Mutating a minibinder against a bacterial protein

The target was a bacterial N,N-dimethylformamidase beta subunit-like C-terminal domain-containing protein.

Target sequence: MAHHNTNWSHSEPQLKDDGTEYESRFDKRVESEANLLGVVFSFAGIMTAGPYRVIDADHWSLEGTGLAAGDTFGADSLHKRVPGGASGHETDKVSDQSPENVHTIAKGTNPDNGGAEIVHFDTPSGGEVFSVGSISWPSSILVDESVARITANVIRRFTQ

Starting minibinder: GPGFAFVKDPDKAVVSEYSEDFKEATLDADPDEPSLTLVDSDGQRYRPVAEKDGTLRIDKLPN

Backbone model:
């Protein structure tokens, strides 16, 4: 998959020959990264950031956080350009190209129907993917207690 | 670009390298100190280490 070449990323939605939009800002000939990562960039809530809200409090990634469904987390961030939380522009959502077994753990609270989606799914090869849907997550790892705990849970699970 | 993600093959795990604040990220599967290394845009290296008690220790590494 060649979805990660930033030279192909566009600032505007790209159109197919029939006038509908590609769901990805990468080269219009490339399949959506949602199939690989479970989520794809969404233009809703562009240039916004905020905390996430928990959907599935029983998921293993939330162990030790003390979070319940409906709670928010990830408000603390070192991000300078788009402050407000770990769910920060650029943010990604589940799409029709996401694997059928994608499981949503949390959703960003960004305004304007924005926000990142945290997902997990198993792959056919026996692997797994945990996507936070935001390029701002690392800016919260260092300062947000819940983001740090979730990151630790994923590191431990994926390195066994 | 795409947001931050952890991707595990059956045999190894990696992280997505895309982040606005960090120019690279690397997952280390050392069983004694499973960790992530982050390098920010100024070249400052940070090493989150997953402790056995479930906490995350942040080491700030020399350049």
């Amino acid at each position: 998959m060649a979805h990660h070449n930033t030279n192909w990323s566009h600032s505007e939605p790209q159109l197919k020959d029939d006038g509908t939009e590609y769901e990805s800002r990468f080269d219009k000939r490339v399949e959506s990264e949602a199939n690989l990562l479970g989520v794809v960039f969404s233009f809703a809530g562009i240039m916004t950031a905020g905390p996430y809200r928990v959907i599935d409090a029983d998921h293993w990634s939330l162990e030790g956080t003390g979070l319940a469904a409906g709670d928010t987390f990830g408000a603390d961030s070192l991000h300078k350009r788009v402050p407000g939380g770990a769910s920060g522009h650029e943010t990604d959502k589940v799409s029709d190209q996401s694997p059928e077994n994608v499981h949503t753990i949390a959703k960003g609270t960004n305004p304007d129907n924005g926000g990142a989606e945290i997902v997990h799914f198993d792959t056919p090869s026996g692997g797994e993917v945990f996507s936070v849907g935001s390029i701002s997550w690392p800016s919260s790892i260092l300062v947000d207690e819940s983001v740090a705990r979730i990151t630790a849970n994923v590191i431990r699970r994926f390195t066994q | 670009g795409p947001g931050f993600a952890f991707v595990k093959d059956p045999d190894k795990a990696v992280v997505s390298e895309y982040s606005e604040d960090f120019k690279e990220a690397t997952l280390d599967a050392d069983p004694d100190e499973p960790s992530l290394t982050l390098v920010d845009s100024d070249g400052q290296r940070y090493r989150p280490v997953a402790e056995k008690d479930g906490t995350l220790r942040i080491d700030k590494l020399p350049n």

All structures and binding effects here were computed, and only experiments could confirm them.

When we put G3Y+Y18F+D21N into the binder, predicted affinity fell. The new Y3 lay against target E90, D92, S134 and I135, but the binder lost backbone hydrogen bonds from G1 to target E90, from position 3 to target D92, and from F4 to target S134. Binder position 18 stayed peripheral and N21 kept the aspartate's contacts, so the likeliest cause was a bulky ring disturbing the backbone where glycine had fitted. The starting design remained the baseline.

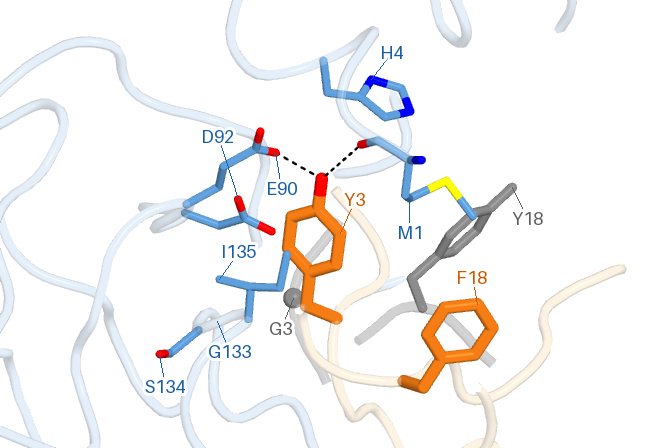
Binder mutations G3Y+Y18F near target E90, D92, S134 and I135, with old side chains in gray, new ones in orange and target residues in blue. In every panel, a dashed line is a polar contact in that particular model; the discussion ignores those that don't recur across predictions.

In silico, S19W+E20N+P48Y lowered affinity. Binder E20 had formed a salt bridge with target R81 and a hydrogen bond with target H79, and the shorter, neutral asparagine gave these up to rest on target I135. The new W19 and Y48 reached target H4 and I141, respectively, apparently without making up for the lost charge pair.

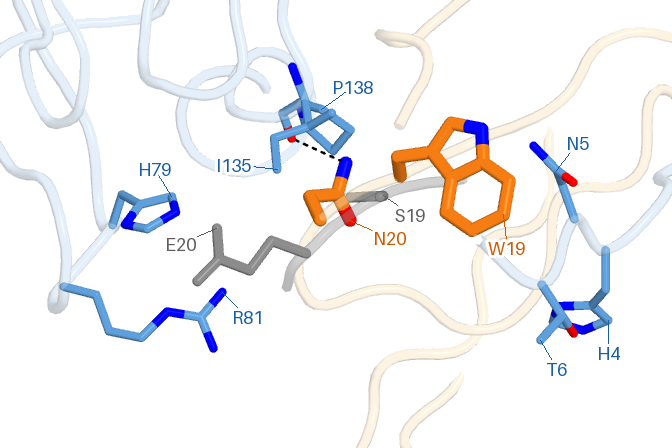
Binder mutations S19W+E20N beside target H4, H79, R81 and I135.

As for P2Y+Y18D+E51K, this candidate was predicted to bind more tightly, and it became the baseline. Tyrosine kept the proline's contacts with target F26 and L37 and extended to target S9, while binder positions 18 and 51 stayed at the fringe. Binder K12 also gained a hydrogen bond to the backbone of target T159, and binder F22 met target L142, so the tyrosine could not take sole credit.

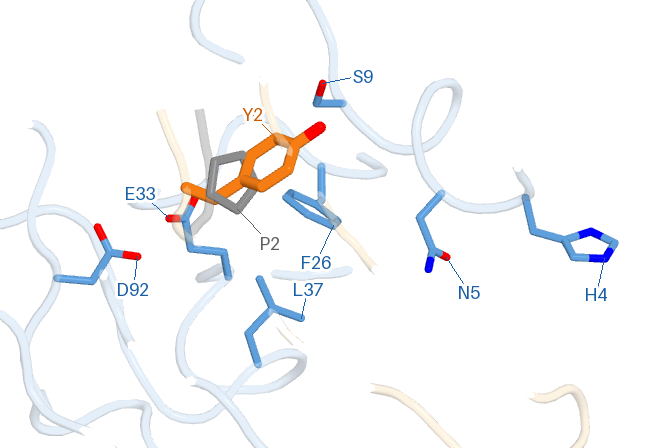
Binder mutation P2Y among target S9, F26 and L37.

When the binder underwent F4Y+L38T+K51F, its complex was expected to form far less readily. Binder F4 had nestled against target W137 and P138. Tyrosine preserved its backbone hydrogen bonds to target V132 and S134 but left W137, and the binder shifted on the target. Binder position 38 traded target I141 for P138, and position 51 remained marginal. Perhaps a hydroxyl suited the nonpolar site poorly, although replacing leucine with polar threonine may also have hurt.

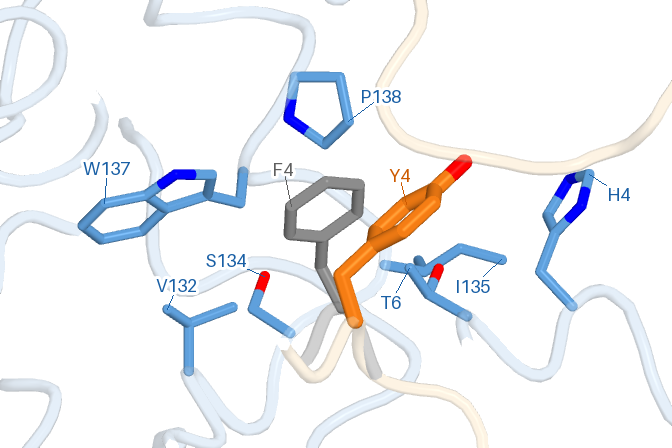
Binder mutation F4Y with target V132, S134, W137 and P138.

With F6M+P48L+G54Q in the binder, predicted affinity held about level, and the baseline stood. Methionine lost the ring's packing against target F130 but kept the backbone pairing there, along with contacts to target V154, I155 and F158. Binder L48 still touched target I141, and binder Q54 retained the backbone bond to target R149. Although the binder moved, a flexible hydrophobic side chain seemed an adequate substitute at position 6.

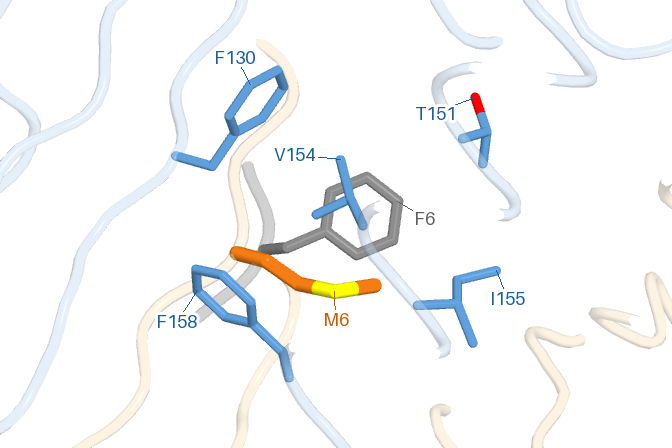
Binder mutation F6M with target F130, V154, I155 and F158.

In the calculations, Y2P+V7A+A29P reduced affinity. Back at binder position 2, proline touched target L37 but missed S9 and F26, and alanine at position 7 only grazed target V129, where valine had sat. Binder P29 kept the contact with target T159. Lost nonpolar surface at positions 2 and 7 was a plausible cause, alongside the loss of hydrogen bonds from binder D9 to target T123 and S125.

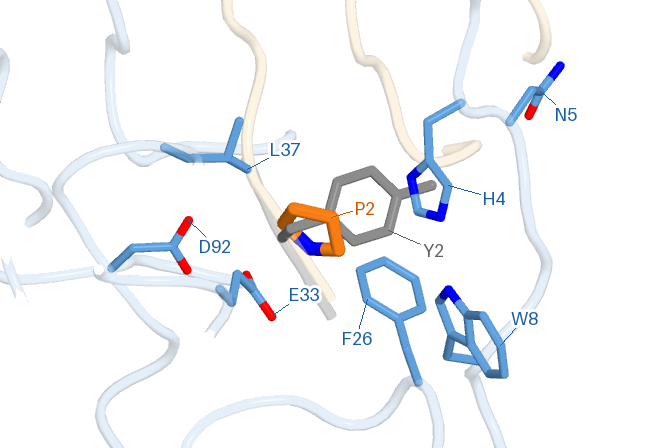
Binder mutation Y2P near target F26, E33 and L37.

Turning to Y2A+G3P+V15I, the modelled binding was far looser. Alanine gave up the tyrosine's packing, and binder I15 lost the contact valine had made with target L37. Binder P3 lay against target L37 and D92 but lacked glycine's backbone hydrogen bond to D92, and the bond from binder G1 to target E90 went too. Proline has no amide hydrogen and restricts the backbone, which may have made it a poor fit for this loop.

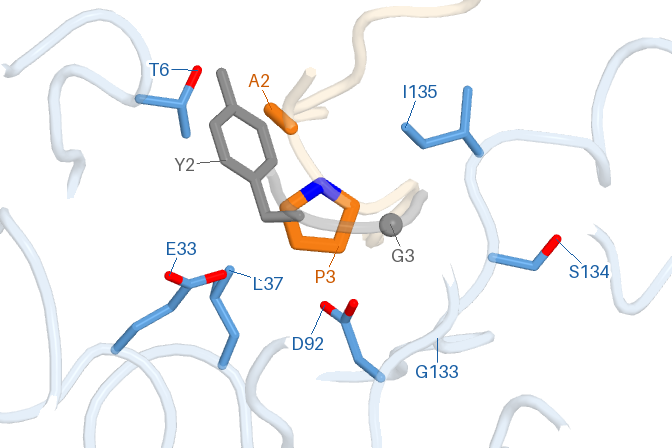
Binder mutations Y2A+G3P beside target L37, D92 and I135.

Once the binder underwent S41K+P48A, its complex was predicted to form more readily, and both mutations entered the baseline. The local contacts did not explain why: binder position 41 had no lasting contact before or after, and alanine lost the proline's packing on target I141. Farther away, binder Y2 gained target E33, binder P10 gained target G126, and binder K8 bonded to the backbone of target Q160, so the effect may have been indirect.

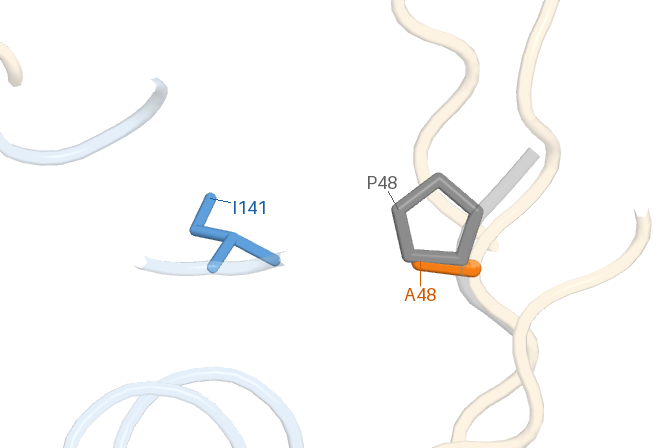
Binder mutation P48A next to target I141.

When we introduced Y2L+F4N+E20D, predicted affinity fell steeply and the binder changed position. Asparagine at binder position 4 lost both the packing on target W137 and the backbone bond to target S134. By comparison, binder L2 still reached target E33 and L37, and binder D20 kept the salt bridge to target R81. That made the exchange of an aromatic ring for a small polar amide the leading suspect.

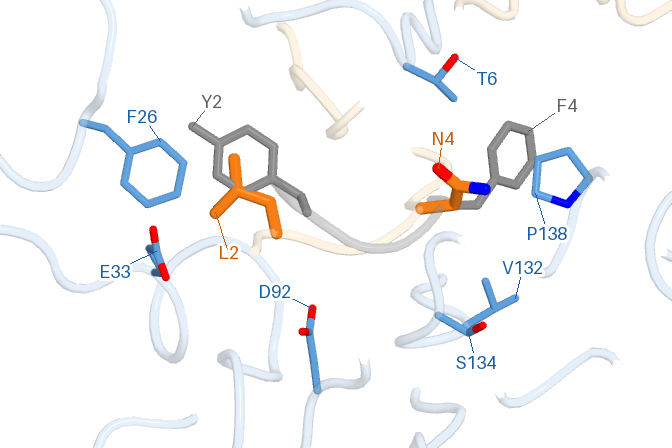
Binder mutations Y2L+F4N with target E33, V132, S134 and P138.

In silico, V7M+K8W lowered affinity sharply. Methionine kept target V129 and added target L37. Tryptophan maintained the backbone pairing with target E128 and the contact with target F158, but lost lysine's packing on E128 and its hydrogen bond to the backbone of target Q160. A bulky neutral ring may have suited the acidic neighbour less than a flexible cation did, though these modest contact changes hardly accounted for so large a drop.

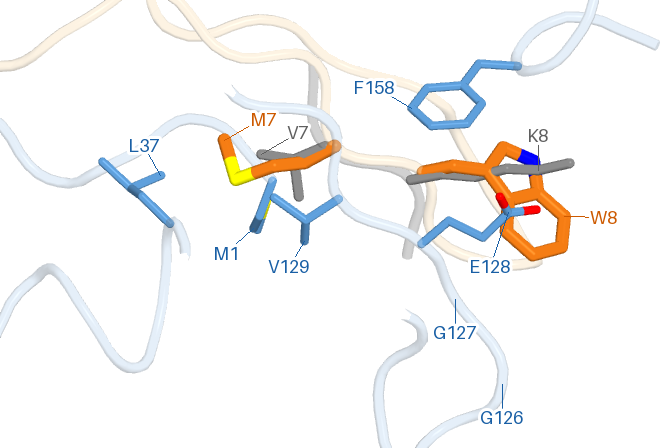
Binder mutations V7M+K8W along target L37, E128, V129 and F158.

As for V7I+E17L+A29P, the prediction was tighter binding, and this candidate became the baseline. Isoleucine, branched like valine and well suited to a strand, held target V129 while reaching target L37. Binder E17 had only brushed target H3, whereas leucine settled against target P138. Binder P29 stayed on target T159. The added hydrophobic packing probably helped, but the mutations were not tested separately.

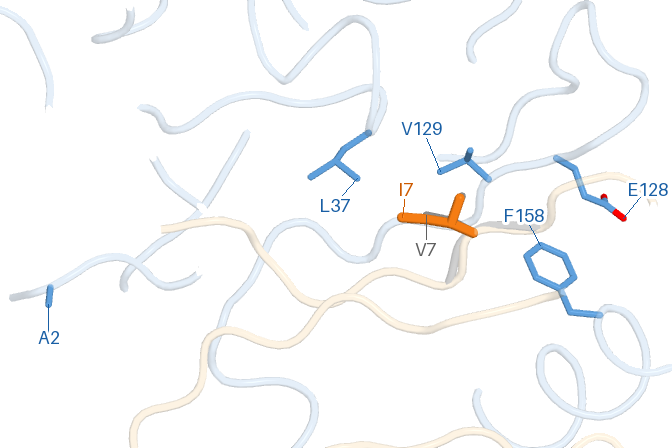
Binder mutation V7I near target L37 and V129.

After the binder underwent G1P+A13G+E20Q, its complex was expected to form much less readily. Glutamine, similar in size to glutamate but uncharged, lost the salt bridge to target R81 and the packing on target H79. Glycine at binder position 13 lost target F158 and may have loosened its own strand, while binder position 1 switched its backbone bond from target E90 to R25. Any of these could have contributed.

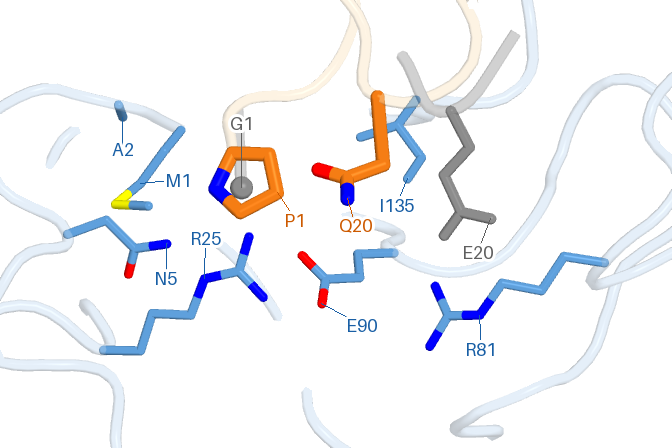
Binder mutations G1P+E20Q with target R25, R81, E90 and I135.

When we put in F6Y+K8R+A48L, predicted affinity dropped. This happened even though arginine made a salt bridge with target E128 and a hydrogen bond to the backbone of target R157. Binder Y6 lost target I155, binder F4 and I7 lost packing on target V132 and L37, respectively, and binder L48 stayed peripheral. Since methionine had been tolerated at position 6, one reading was that this hydrophobic patch disfavored the hydroxyl.

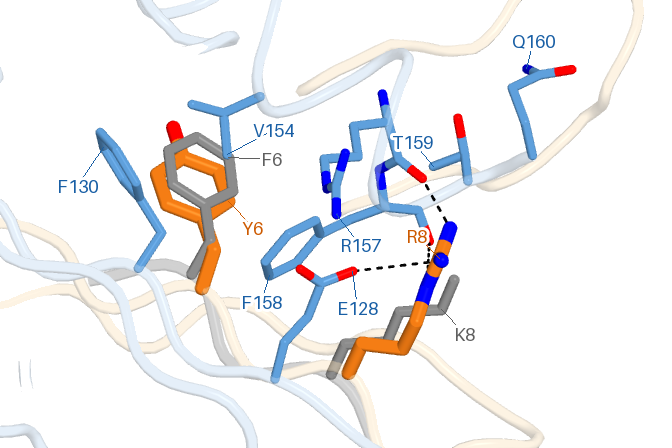
Binder mutations F6Y+K8R among target E128, F130, V154, R157 and F158.

By computation, F22A+S35E greatly reduced affinity. Binder F22 had spanned target P138 and L142, but alanine reached only P138, and the binder settled differently, with rearranged hydrogen bonds at its N-terminus. Binder position 35 went from skimming target I155 to having no stable contact. Removing the ring seemed the more direct explanation, though the new charge could not be excluded.

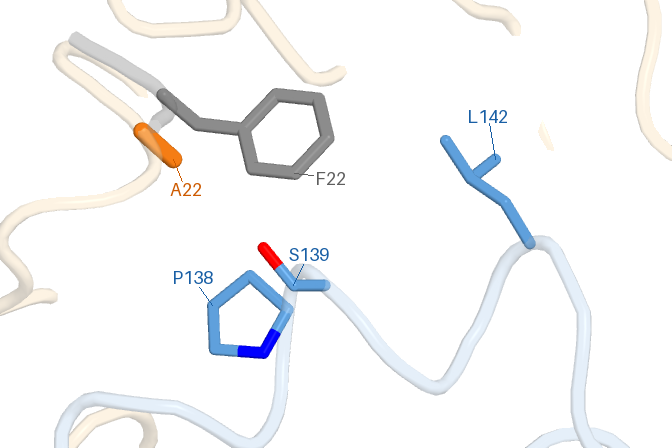
Binder mutation F22A beside target P138, S139 and L142.

In the case of P10V+D28E+L56A, the candidate was predicted to bind much like the baseline, which was kept. Valine lost most of the proline's contact with the target loop from S125 to G127, and binder A56 kept target A148 but lost A152. Binder position 28 contributed little either way. These contacts appeared dispensable, or were offset by binder L36 meeting target I155.

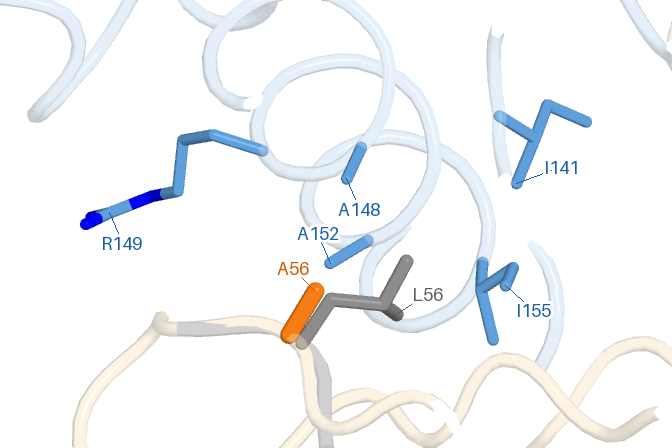
Binder mutation L56A near target A148 and A152.

When the binder underwent G1R+Y2A+K51D, its complex was expected to form about as readily, and the baseline stayed. Arginine replaced glycine's backbone bond to target E90 with packing on target E90 and I135, alanine largely withdrew from target E33 and L37, and binder position 51 still only grazed target R156. Unless arginine compensated, the tyrosine mattered little here, which pointed toward G3P or V15I in the earlier candidate containing Y2A.

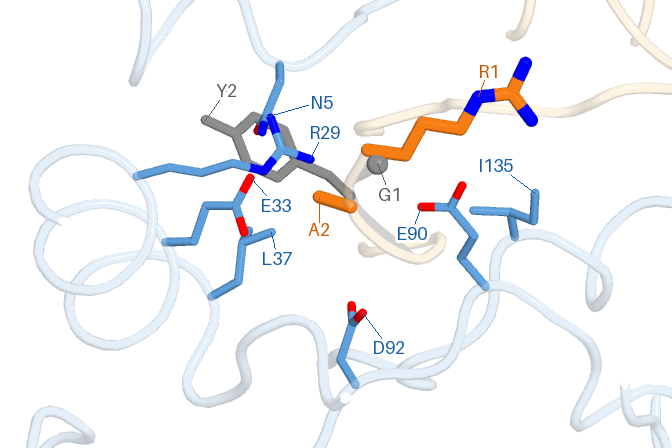
Binder mutations G1R+Y2A with target E33, L37, E90 and I135.

With A13G+L36F+T55L in the binder, predicted affinity fell a long way. Binder F36 gained packing on target T151 and I155, and position 55 stayed marginal, but binder G13 lost target F158 and binder F6 lost its packing on target F130. A13G had now appeared in two large declines, suggesting that alanine's methyl group supported the strand or the interface, although crowding by the new phenylalanine was also possible.

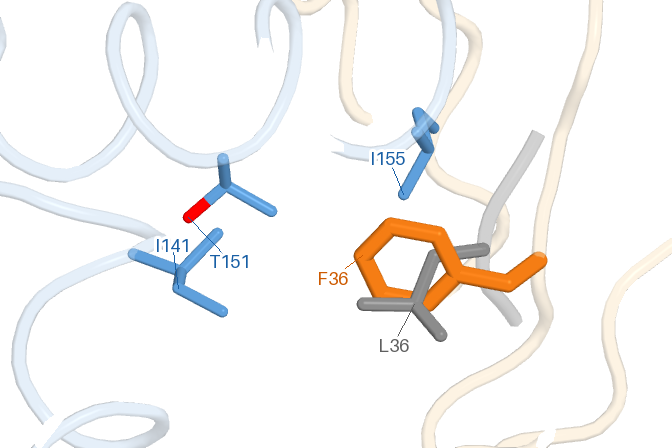
Binder mutation L36F beside target I141, T151 and I155.

In silico, Y2V+P10S left affinity about unchanged, and the baseline was retained. Valine kept target L37 but lost target E33, and serine let go of the target loop from S125 to G127, while binder D9 gained a hydrogen bond to target S125. Binder positions 2 and 10 again looked tolerant.

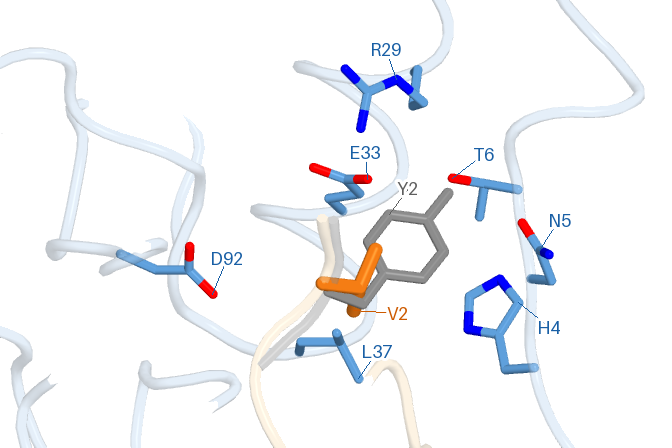
Binder mutation Y2V near target E33 and L37.

The best design overall was therefore the candidate that added V7I+E17L+A29P to P2Y+Y18D+E51K and S41K+P48A. It was predicted to bind far better than the starting design, with a confidently modelled interface.

Final sequence: GYGFAFIKDPDKAVVSLDSEDFKEATLDPDPDEPSLTLVDKDGQRYRAVAKKDGTLRIDKLPN

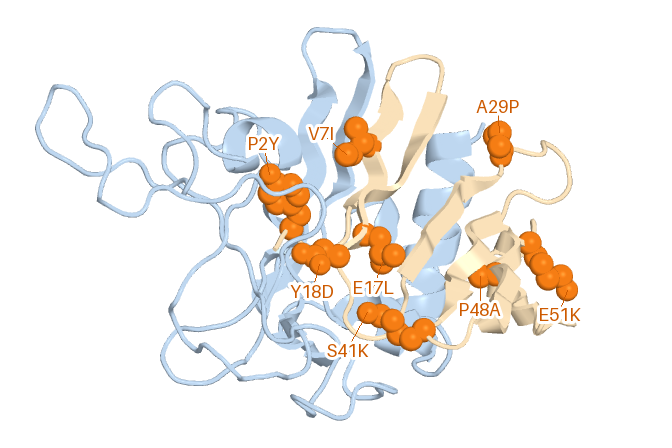
The whole final complex, with the target in pale blue, the binder in pale orange and the side chains that differ from the start as orange spheres.

Taken together, the predictions favored a binder whose backbone paired with target E128, F130, V132 and S134 through positions 4, 6 and 8. They favored phenylalanine at binder position 4, against target W137 and P138, and phenylalanine or methionine at position 6, against target V154, I155 and F158. Around these, the preferred binder had glycine at 3, lysine at 8, alanine at 13, an acidic side chain at 20 facing target R81, and phenylalanine at 22 across target P138 and L142. Isoleucine at 7 and leucine at 17 accompanied a further predicted gain, while binder positions 2, 10 and 56 allowed some variety.

The predictions disfavored candidates with polar groups added at binder positions 4 or 6, tyrosine or proline at 3, tryptophan at 8, glycine at 13, a neutral amide at 20, or alanine at 7 or 22. Because mutations always came in groups, each preference remained an inference, but new contacts seldom appeared to repay the loss of backbone pairing, central hydrophobic packing or the salt bridge to target R81.